The target is a 3-hydroxyacyl-ACP dehydratase of the FabZ family from Acetobacteraceae, possibly a single domain of it: MRLETFEMLDRVTERTETRIATACRVPEESPVFEGHFPGYPLLPGVLMVEIMAQTAGWLMVERSGRTRMAVLAKVGEAKLRGQVRPGAALTAVAELIHDGSGYAVLRGELSEGTQKVAEVELTLKTFPFPVPELREAVVRRAEVLGL

The starting binder is an antibody Fv: VH: QVQLQESGPGLVKPSETLSLTCTVSGGSVSDYRYIWGWIRQPPGKGLEWIGSIDFVEMTNYNPSLKSRVTISVDTSKNQFSLKMNSMTAADTAVYYCARAKSESIFSPLLSLLTGAEYWGQGTLVTVSS VL: QSALTQPPSVSGAPGQRVAISCTGSSAYIGGGNLVHWYQQLPRTAPKLLIYGNSKRPSGVPDRFSGSQSGTSASLVITGLQPEDEADYFCQSANAFRGIVVFGTGTKVTVL

This is the structural model for those sequences.
Amino acid sequence: MRLETFEMLDRVTERTETRIATACRVPEESPVFEGHFPGYPLLPGVLMVEIMAQTAGWLMVERSGRTRMAVLAKVGEAKLRGQVRPGAALTAVAELIHDGSGYAVLRGELSEGTQKVAEVELTLKTFPFPVPELREAVVRRAEVLGL
Amino acid sequence: QVQLQESGPGLVKPSETLSLTCTVSGGSVSDYRYIWGWIRQPPGKGLEWIGSIDFVEMTNYNPSLKSRVTISVDTSKNQFSLKMNSMTAADTAVYYCARAKSESIFSPLLSLLTGAEYWGQGTLVTVSS
Amino acid sequence: QSALTQPPSVSGAPGQRVAISCTGSSAYIGGGNLVHWYQQLPRTAPKLLIYGNSKRPSGVPDRFSGSQSGTSASLVITGLQPEDEADYFCQSANAFRGIVVFGTGTKVTVL
């Protein structure tokens, strides 16, 4: 995981037609921790949501047989239930609630061990890849994640 | 190097529509790594964000301007454009186009957290009868 | 009322240190939203000076530094030079609402 470049996921650990799970480890050091917070570094809530959003996006890409991409269009109700420190081992789960025409609604959860630290409702916009180069980049990233 | 150049009329009459175009050279307006924005600056005043468009043509607009602003992309000309309806004297400003980096292919919305790395030189638009 | 507030002006003699504050609500600073800084020389376009709270783009001297603490960010110029006389703007975003905001701007005068 590299927080400053939004490389949030380390590996996909489980996937079904409607559910995906991923794993990542928060780095011990990052420029992100400089201002959040001096003397007590914490993973910002925005980046906790990004972990769940990327996890949700991968479900939609794989569900389409890598013919469509997904981007985050709306963050619904987000609940930040716990603090996340450098070095934390996190698991994210995204579950499909509704697969619409050109959009999808998913529920994301983020956990450290058995403790849920965040949950969110996500709306993704879905569409065919606009250019082949983007699909190629997504395929290369999928291989890194074990997909 | 990427370069951005604004073009359009320097004078607009009140109630008319402003139409500006930003031509991108040394890069592609359809590059998924970037978000394209419009910013304005009234003479002697600060910067005001107007809106942005990403590689999938998803737009975000300043809420105070949203009702009269449209941002669009023309990939065949490697350009993106600003249309602003119902111009008034308060809209007299230098208009800039700009590019910001996006690192998240799933969350262009969250990529608004990055700074605008490249700016055009700006074009003055005066609203006067 | 501005979402990001800066002092209207600061001044210093050549070689001195000046600091510019940028304060806002937790919706814009301090909740994981990053702060960026722009330098605008007279009659020119803004130039990105600091991004991601504290990072310098290639070509920006190390006498420019940025930091963020709580709901406030700061730009520091050490070894002030005559060419640093410019307007400086902070910028952040509320990523969840898709809203970008600029600070009110600070004129730096070199005495």

Binder residues carry H: for the heavy chain or L: for the light chain, and target residues have no prefix. Numbering runs sequentially along each chain and follows no antibody scheme. Nothing here is measured: the structures are predicted, and each effect comes from comparing computed interfaces.

The site centres on E50, which forms hydrogen bonds with H:S104 and H:S107 of CDR-H3. Around this acidic residue lie the nonpolar F6, V46 and L72. H:F106 rests against a helix at Q54, G57, W58 and V61, and its backbone hydrogen-bonds to that of L72. On one flank, CDR-H1 meets L134 and CDR-H2 meets F127 and P130. On the other, the light chain reaches P31, E34 and G35. Each trial is compared with the parent sequence, meaning the best design so far.

Trial 1 is H:Y32M. If this substitution were made, binding would probably be severely compromised. In the parent sequence the tyrosine lies against L134, whereas the methionine variant cannot be placed reliably on the target. Methionine is also hydrophobic, so a plausible inference is that this position needs the flat, rigid surface of a ring.

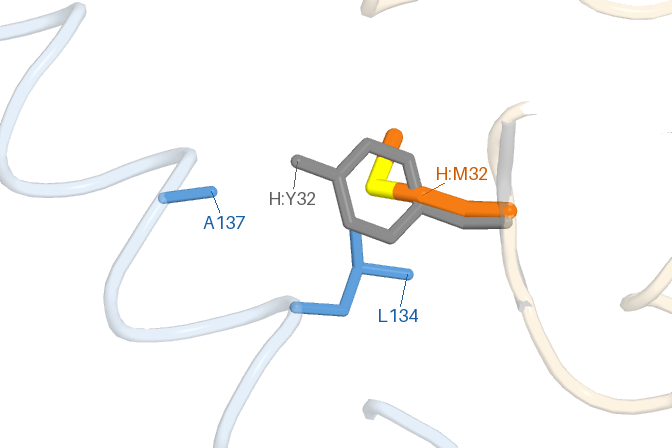
H:Y32M laid onto the parent pose near L134 and A137, with the old side chain gray, the new one orange and target residues blue. Throughout, dashed lines are the polar contacts of just the one model drawn; a bond that most other predictions lack is treated as absent in the text.

Trial 2 is H:F106I/L:G31F, and the call is that predicted binding is down. Isoleucine removes the ring that covers the helix from Q54 to V61, while phenylalanine adds bulk where L:G31 only grazes H36, P44 and V46. No dependable binding arrangement emerges. Lost packing or new crowding could be responsible, and the pair does not separate them.

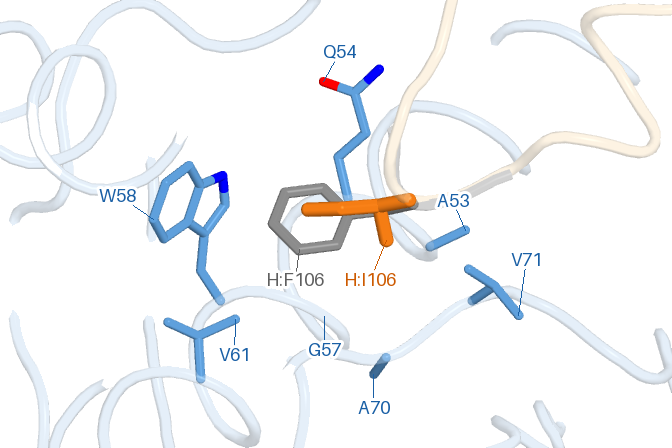
H:F106I with Q54, G57, W58 and V61.

Trial 3 is H:L109R. Once it is made, the modelled interaction is strengthened. Leucine and arginine both make only glancing contact with L72 and A73, so the contacts do not explain the gain. H:R109 joins the parent sequence.

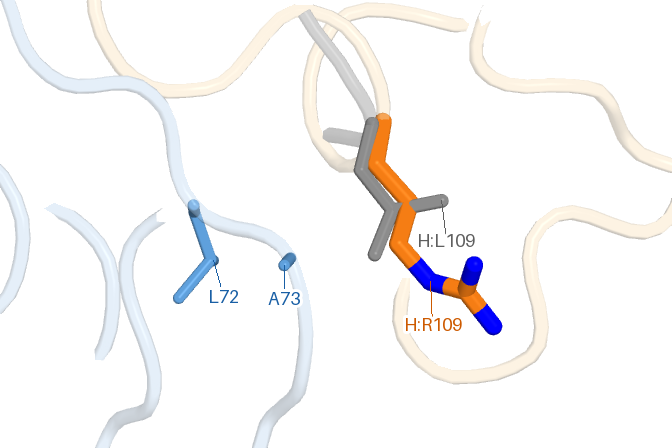
H:L109R beside L72 and A73.

Trial 4 is H:S107H, which weakens predicted affinity. Histidine keeps the hydrogen bond to E50 and the contact with L72, and it also presses against E50. The ring may be too large for a space that suits a small hydroxyl. Notice that added contact need not mean a better fit. The serine stays.

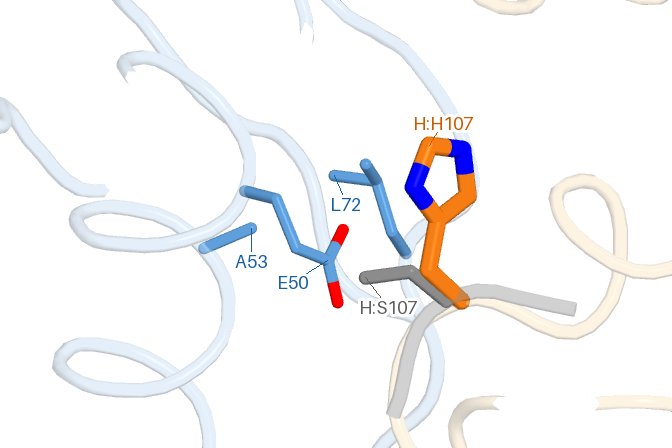
H:S107H with E50, A53 and L72.

Trial 5 is H:Y32F, for which computed binding is essentially unaltered. Phenylalanine lies against L134 just as tyrosine does. Taken with the methionine result, this suggests that the aromatic ring matters and the hydroxyl is dispensable. The parent sequence keeps tyrosine.

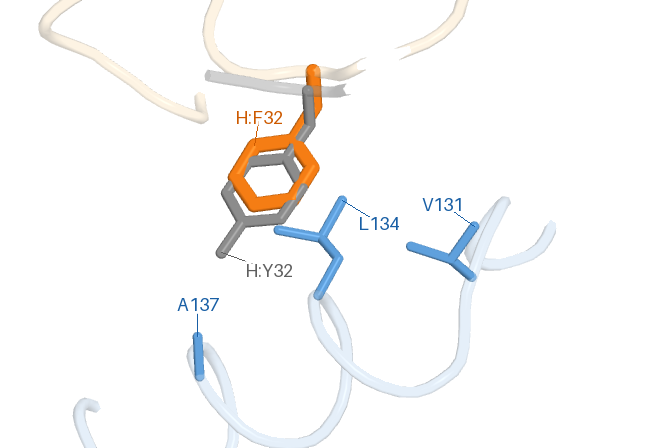
H:Y32F with V131, L134 and A137.

Trial 6 is H:L110G/L:G32A, and its predicted effect on binding is strongly unfavorable. Glycine strips away the side chain that meets E50 and L72 and makes CDR-H3 more flexible. Alanine adds a methyl group where L:G32 skims H36, P44 and V46. The variant's position on the target becomes uncertain, and either substitution could be the cause.

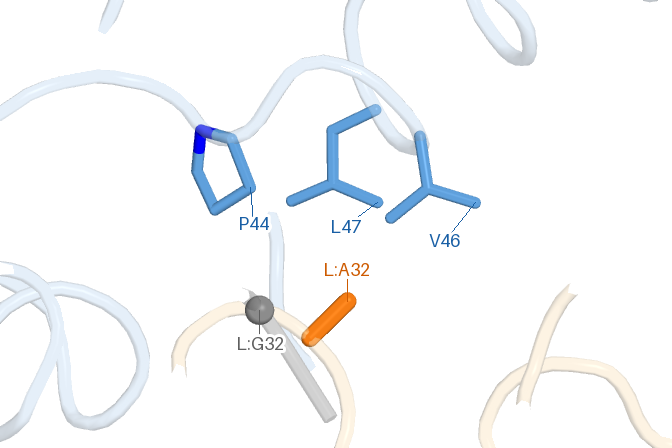
L:G32A near P44, V46 and L47.

Trial 7 is H:L110F. With this substitution, binding would probably be improved. Leucine touches E50 and L72, whereas phenylalanine keeps E50 and trades L72 for F6 and V46. The larger ring plausibly helps by covering this nonpolar patch. H:F110 is carried forward.

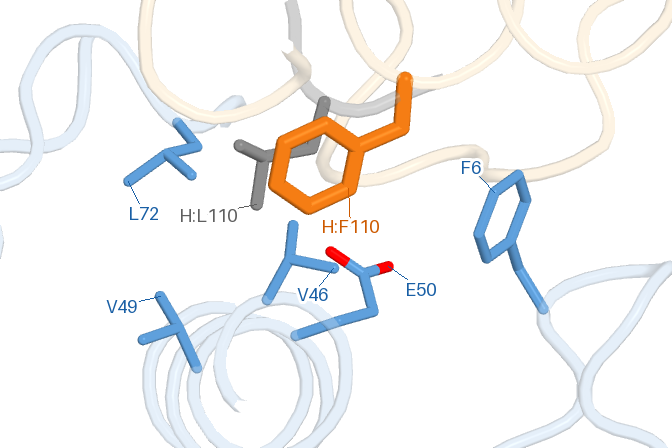
H:L110F among F6, V46, E50 and L72.

Trial 8 is H:Y32L/H:F106G, and here predicted binding is sharply down. Two rings disappear together, one from L134 and one from the helix around G57, and the model finds no trustworthy placement. The result agrees with the earlier losses of these rings, though it cannot apportion the damage.

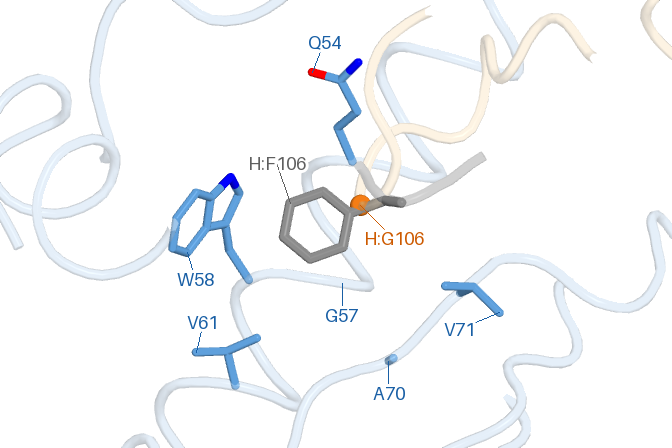
H:F106G laid onto the parent pose, with Q54, G57, W58 and V61.

Trial 9 is H:A100G/L:A95W. Once both are made, the interaction is expected to strengthen. L:A95 hardly reaches V46, but tryptophan spreads over both V46 and F6. Position H:100 has no consistent target contact before or after. Tryptophan is thus the more visible explanation, although glycine could contribute through loop shape.

The neighbours also adjust. H:F55 moves from M69 to F127, H:I105 and H:F106 pick up M69, H:M58 loses a contact with K125, and H:F110 gives up F6. Both substitutions enter the parent sequence.

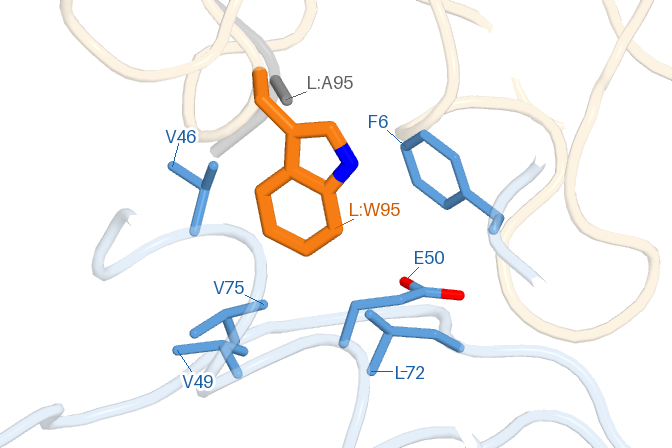
L:A95W with F6, V46, V49 and E50.

Trial 10 is H:F110Y, which leaves predicted affinity about as it is. In the current parent sequence the phenylalanine lies against L72 and A73, and tyrosine retains only L72. The added hydroxyl appears to be tolerated without finding a useful partner, so phenylalanine stays.

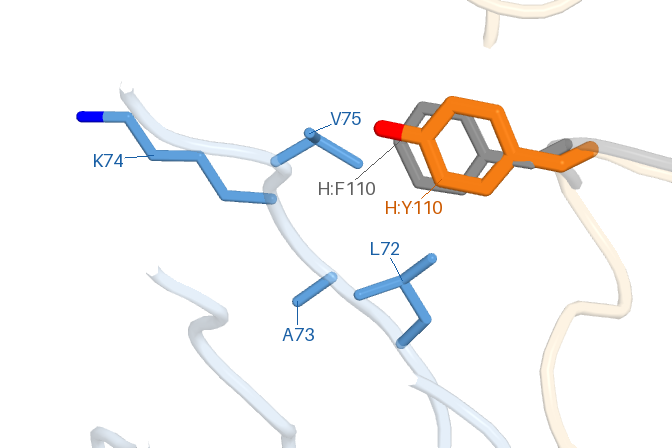
H:F110Y beside L72, A73, K74 and V75.

Trial 11 is H:S104R/H:F110L, for which computed binding is much weaker. H:S104 normally touches F6 and hydrogen-bonds to E50, while H:F110 meets L72 and A73. The variant has no reliable docked arrangement. Arginine could in principle pair with E50, but it may be far too long for the space serine occupies. This trial alone cannot distinguish that from an effect of the leucine.

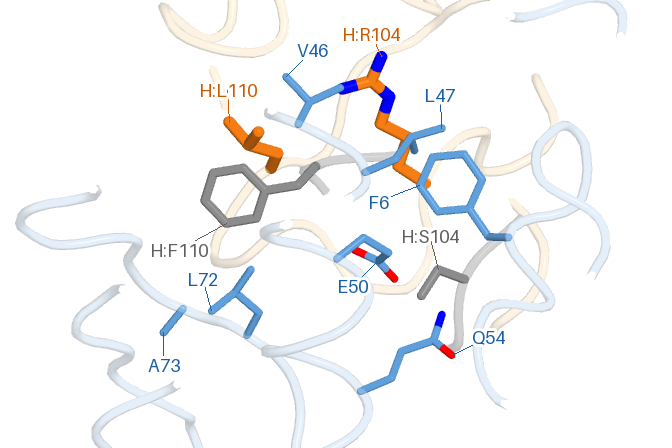
H:S104R/H:F110L laid onto the parent pose, with F6, E50, L72 and A73.

Trial 12 is H:M58E/H:F110L, and its predicted effect on binding is favorable. In CDR-H2, methionine's contact with A73 gives way to a salt bridge between glutamate and K125. The restored H:L110 meets F6 and E50 in place of L72 and A73. Elsewhere H:Y32 gains E133 and L:W95 gains L47, while H:F55 leaves F127 and P130 and H:V56 loses a backbone hydrogen bond to K125.

The charge pair is an attractive explanation, but neither substitution is tested alone. Since leucine is acceptable here, arginine becomes the likelier cause of the loss in trial 11. Both H:E58 and H:L110 are carried forward.

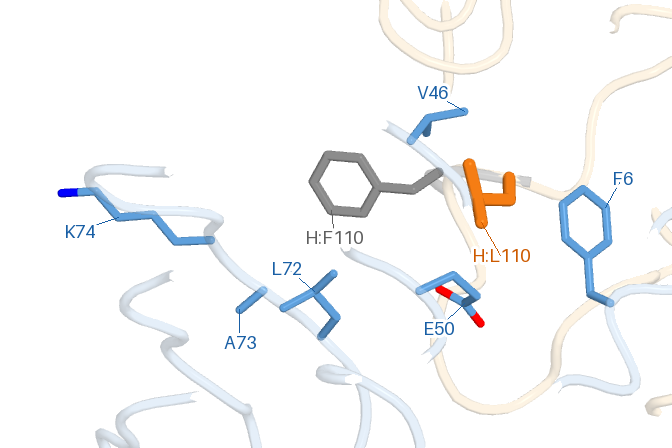
H:F110L with F6, E50, L72 and A73.

Trial 13 is L:G31S/L:L34F. If these CDR-L1 substitutions were made, binding would probably be badly compromised. Serine, like glycine, only brushes the region around H36 and P44. Phenylalanine abandons leucine's contacts with P31 and V32 for E4. Hydrogen bonds from L:N53 to the P31 backbone and between the backbones of L:G70 and E34 disappear, as does the contact of H:Y32 with E133. Gains at F127, K125 and V49 evidently do not compensate. The added bulk may shift the light chain out of register.

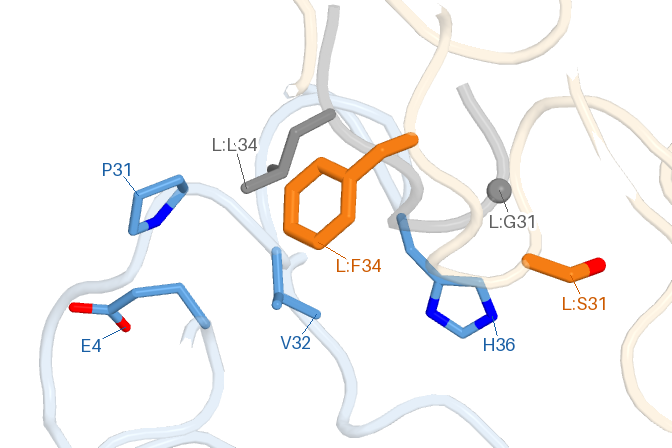
L:G31S/L:L34F with E4, P31, V32 and H36.

Trial 14 is L:G30N, and the call is that predicted binding is far down. Glycine lightly touches G35, H36 and F37, and asparagine sits just as lightly by H36, P44 and V46. Further away, L:F96 gains V49 and V75, but H:Y32 loses E133, H:S104 loses F6 and H:F106 loses M69. Glycine may permit a loop shape or close approach on which the wider interface depends.

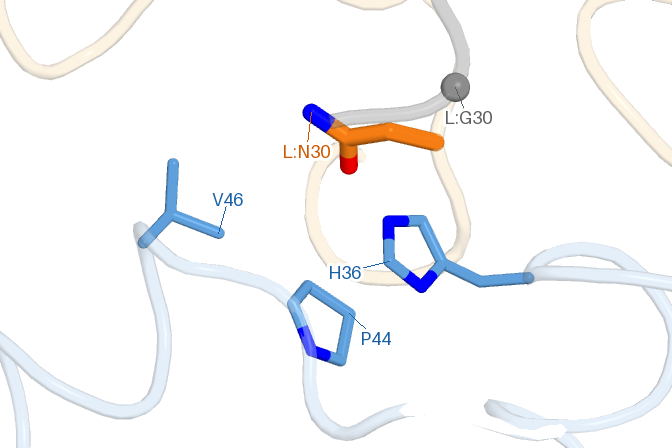
L:G30N near H36, P44 and V46, with the old binder laid onto the new pose.

The best design comes from trial 12 and is predicted to bind far better than the start, with a confidently modelled interface. It carries H:M58E/H:A100G/H:L109R/L:A95W, and H:110 is back to its original leucine.

Its sequence is: VH: QVQLQESGPGLVKPSETLSLTCTVSGGSVSDYRYIWGWIRQPPGKGLEWIGSIDFVEETNYNPSLKSRVTISVDTSKNQFSLKMNSMTAADTAVYYCARGKSESIFSPRLSLLTGAEYWGQGTLVTVSS VL: QSALTQPPSVSGAPGQRVAISCTGSSAYIGGGNLVHWYQQLPRTAPKLLIYGNSKRPSGVPDRFSGSQSGTSASLVITGLQPEDEADYFCQSANWFRGIVVFGTGTKVTVL

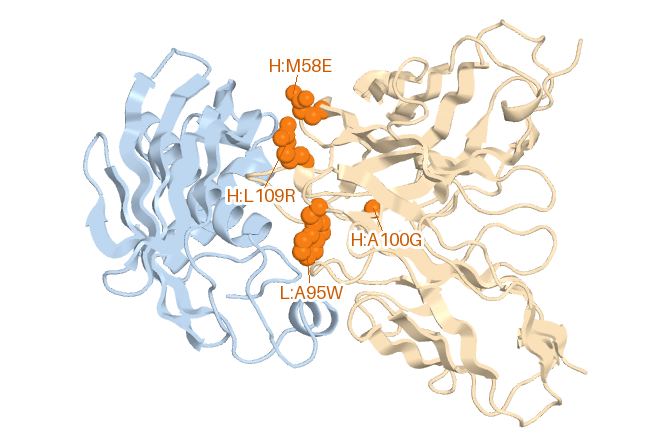
The final complex, with the target pale blue, the binder pale orange and side chains that differ from the start as orange spheres.

For this target, the predictions favor small hydrogen-bonding side chains at H:104 and H:107, facing E50, with nonpolar packing around them. That packing comes from phenylalanine at H:106 against the G57 helix, leucine or an aromatic residue at H:110, and tryptophan at L:95 over F6, V46 and L47. On the flanks they favor an aromatic ring at H:32 against L134, glutamate at H:58 opposite K125, and leucine at L:34 against P31 and V32. Arginine at H:109 is favored for no evident structural reason, and the support for L:W95, H:G100 and H:E58 comes only from paired substitutions.

The predictions argue against removing the rings at H:32 and H:106, enlarging the two serines, reducing H:110 to glycine, or adding bulk to CDR-L1. These warnings are firmest at H:32, H:107 and L:30, where single substitutions isolate the effect.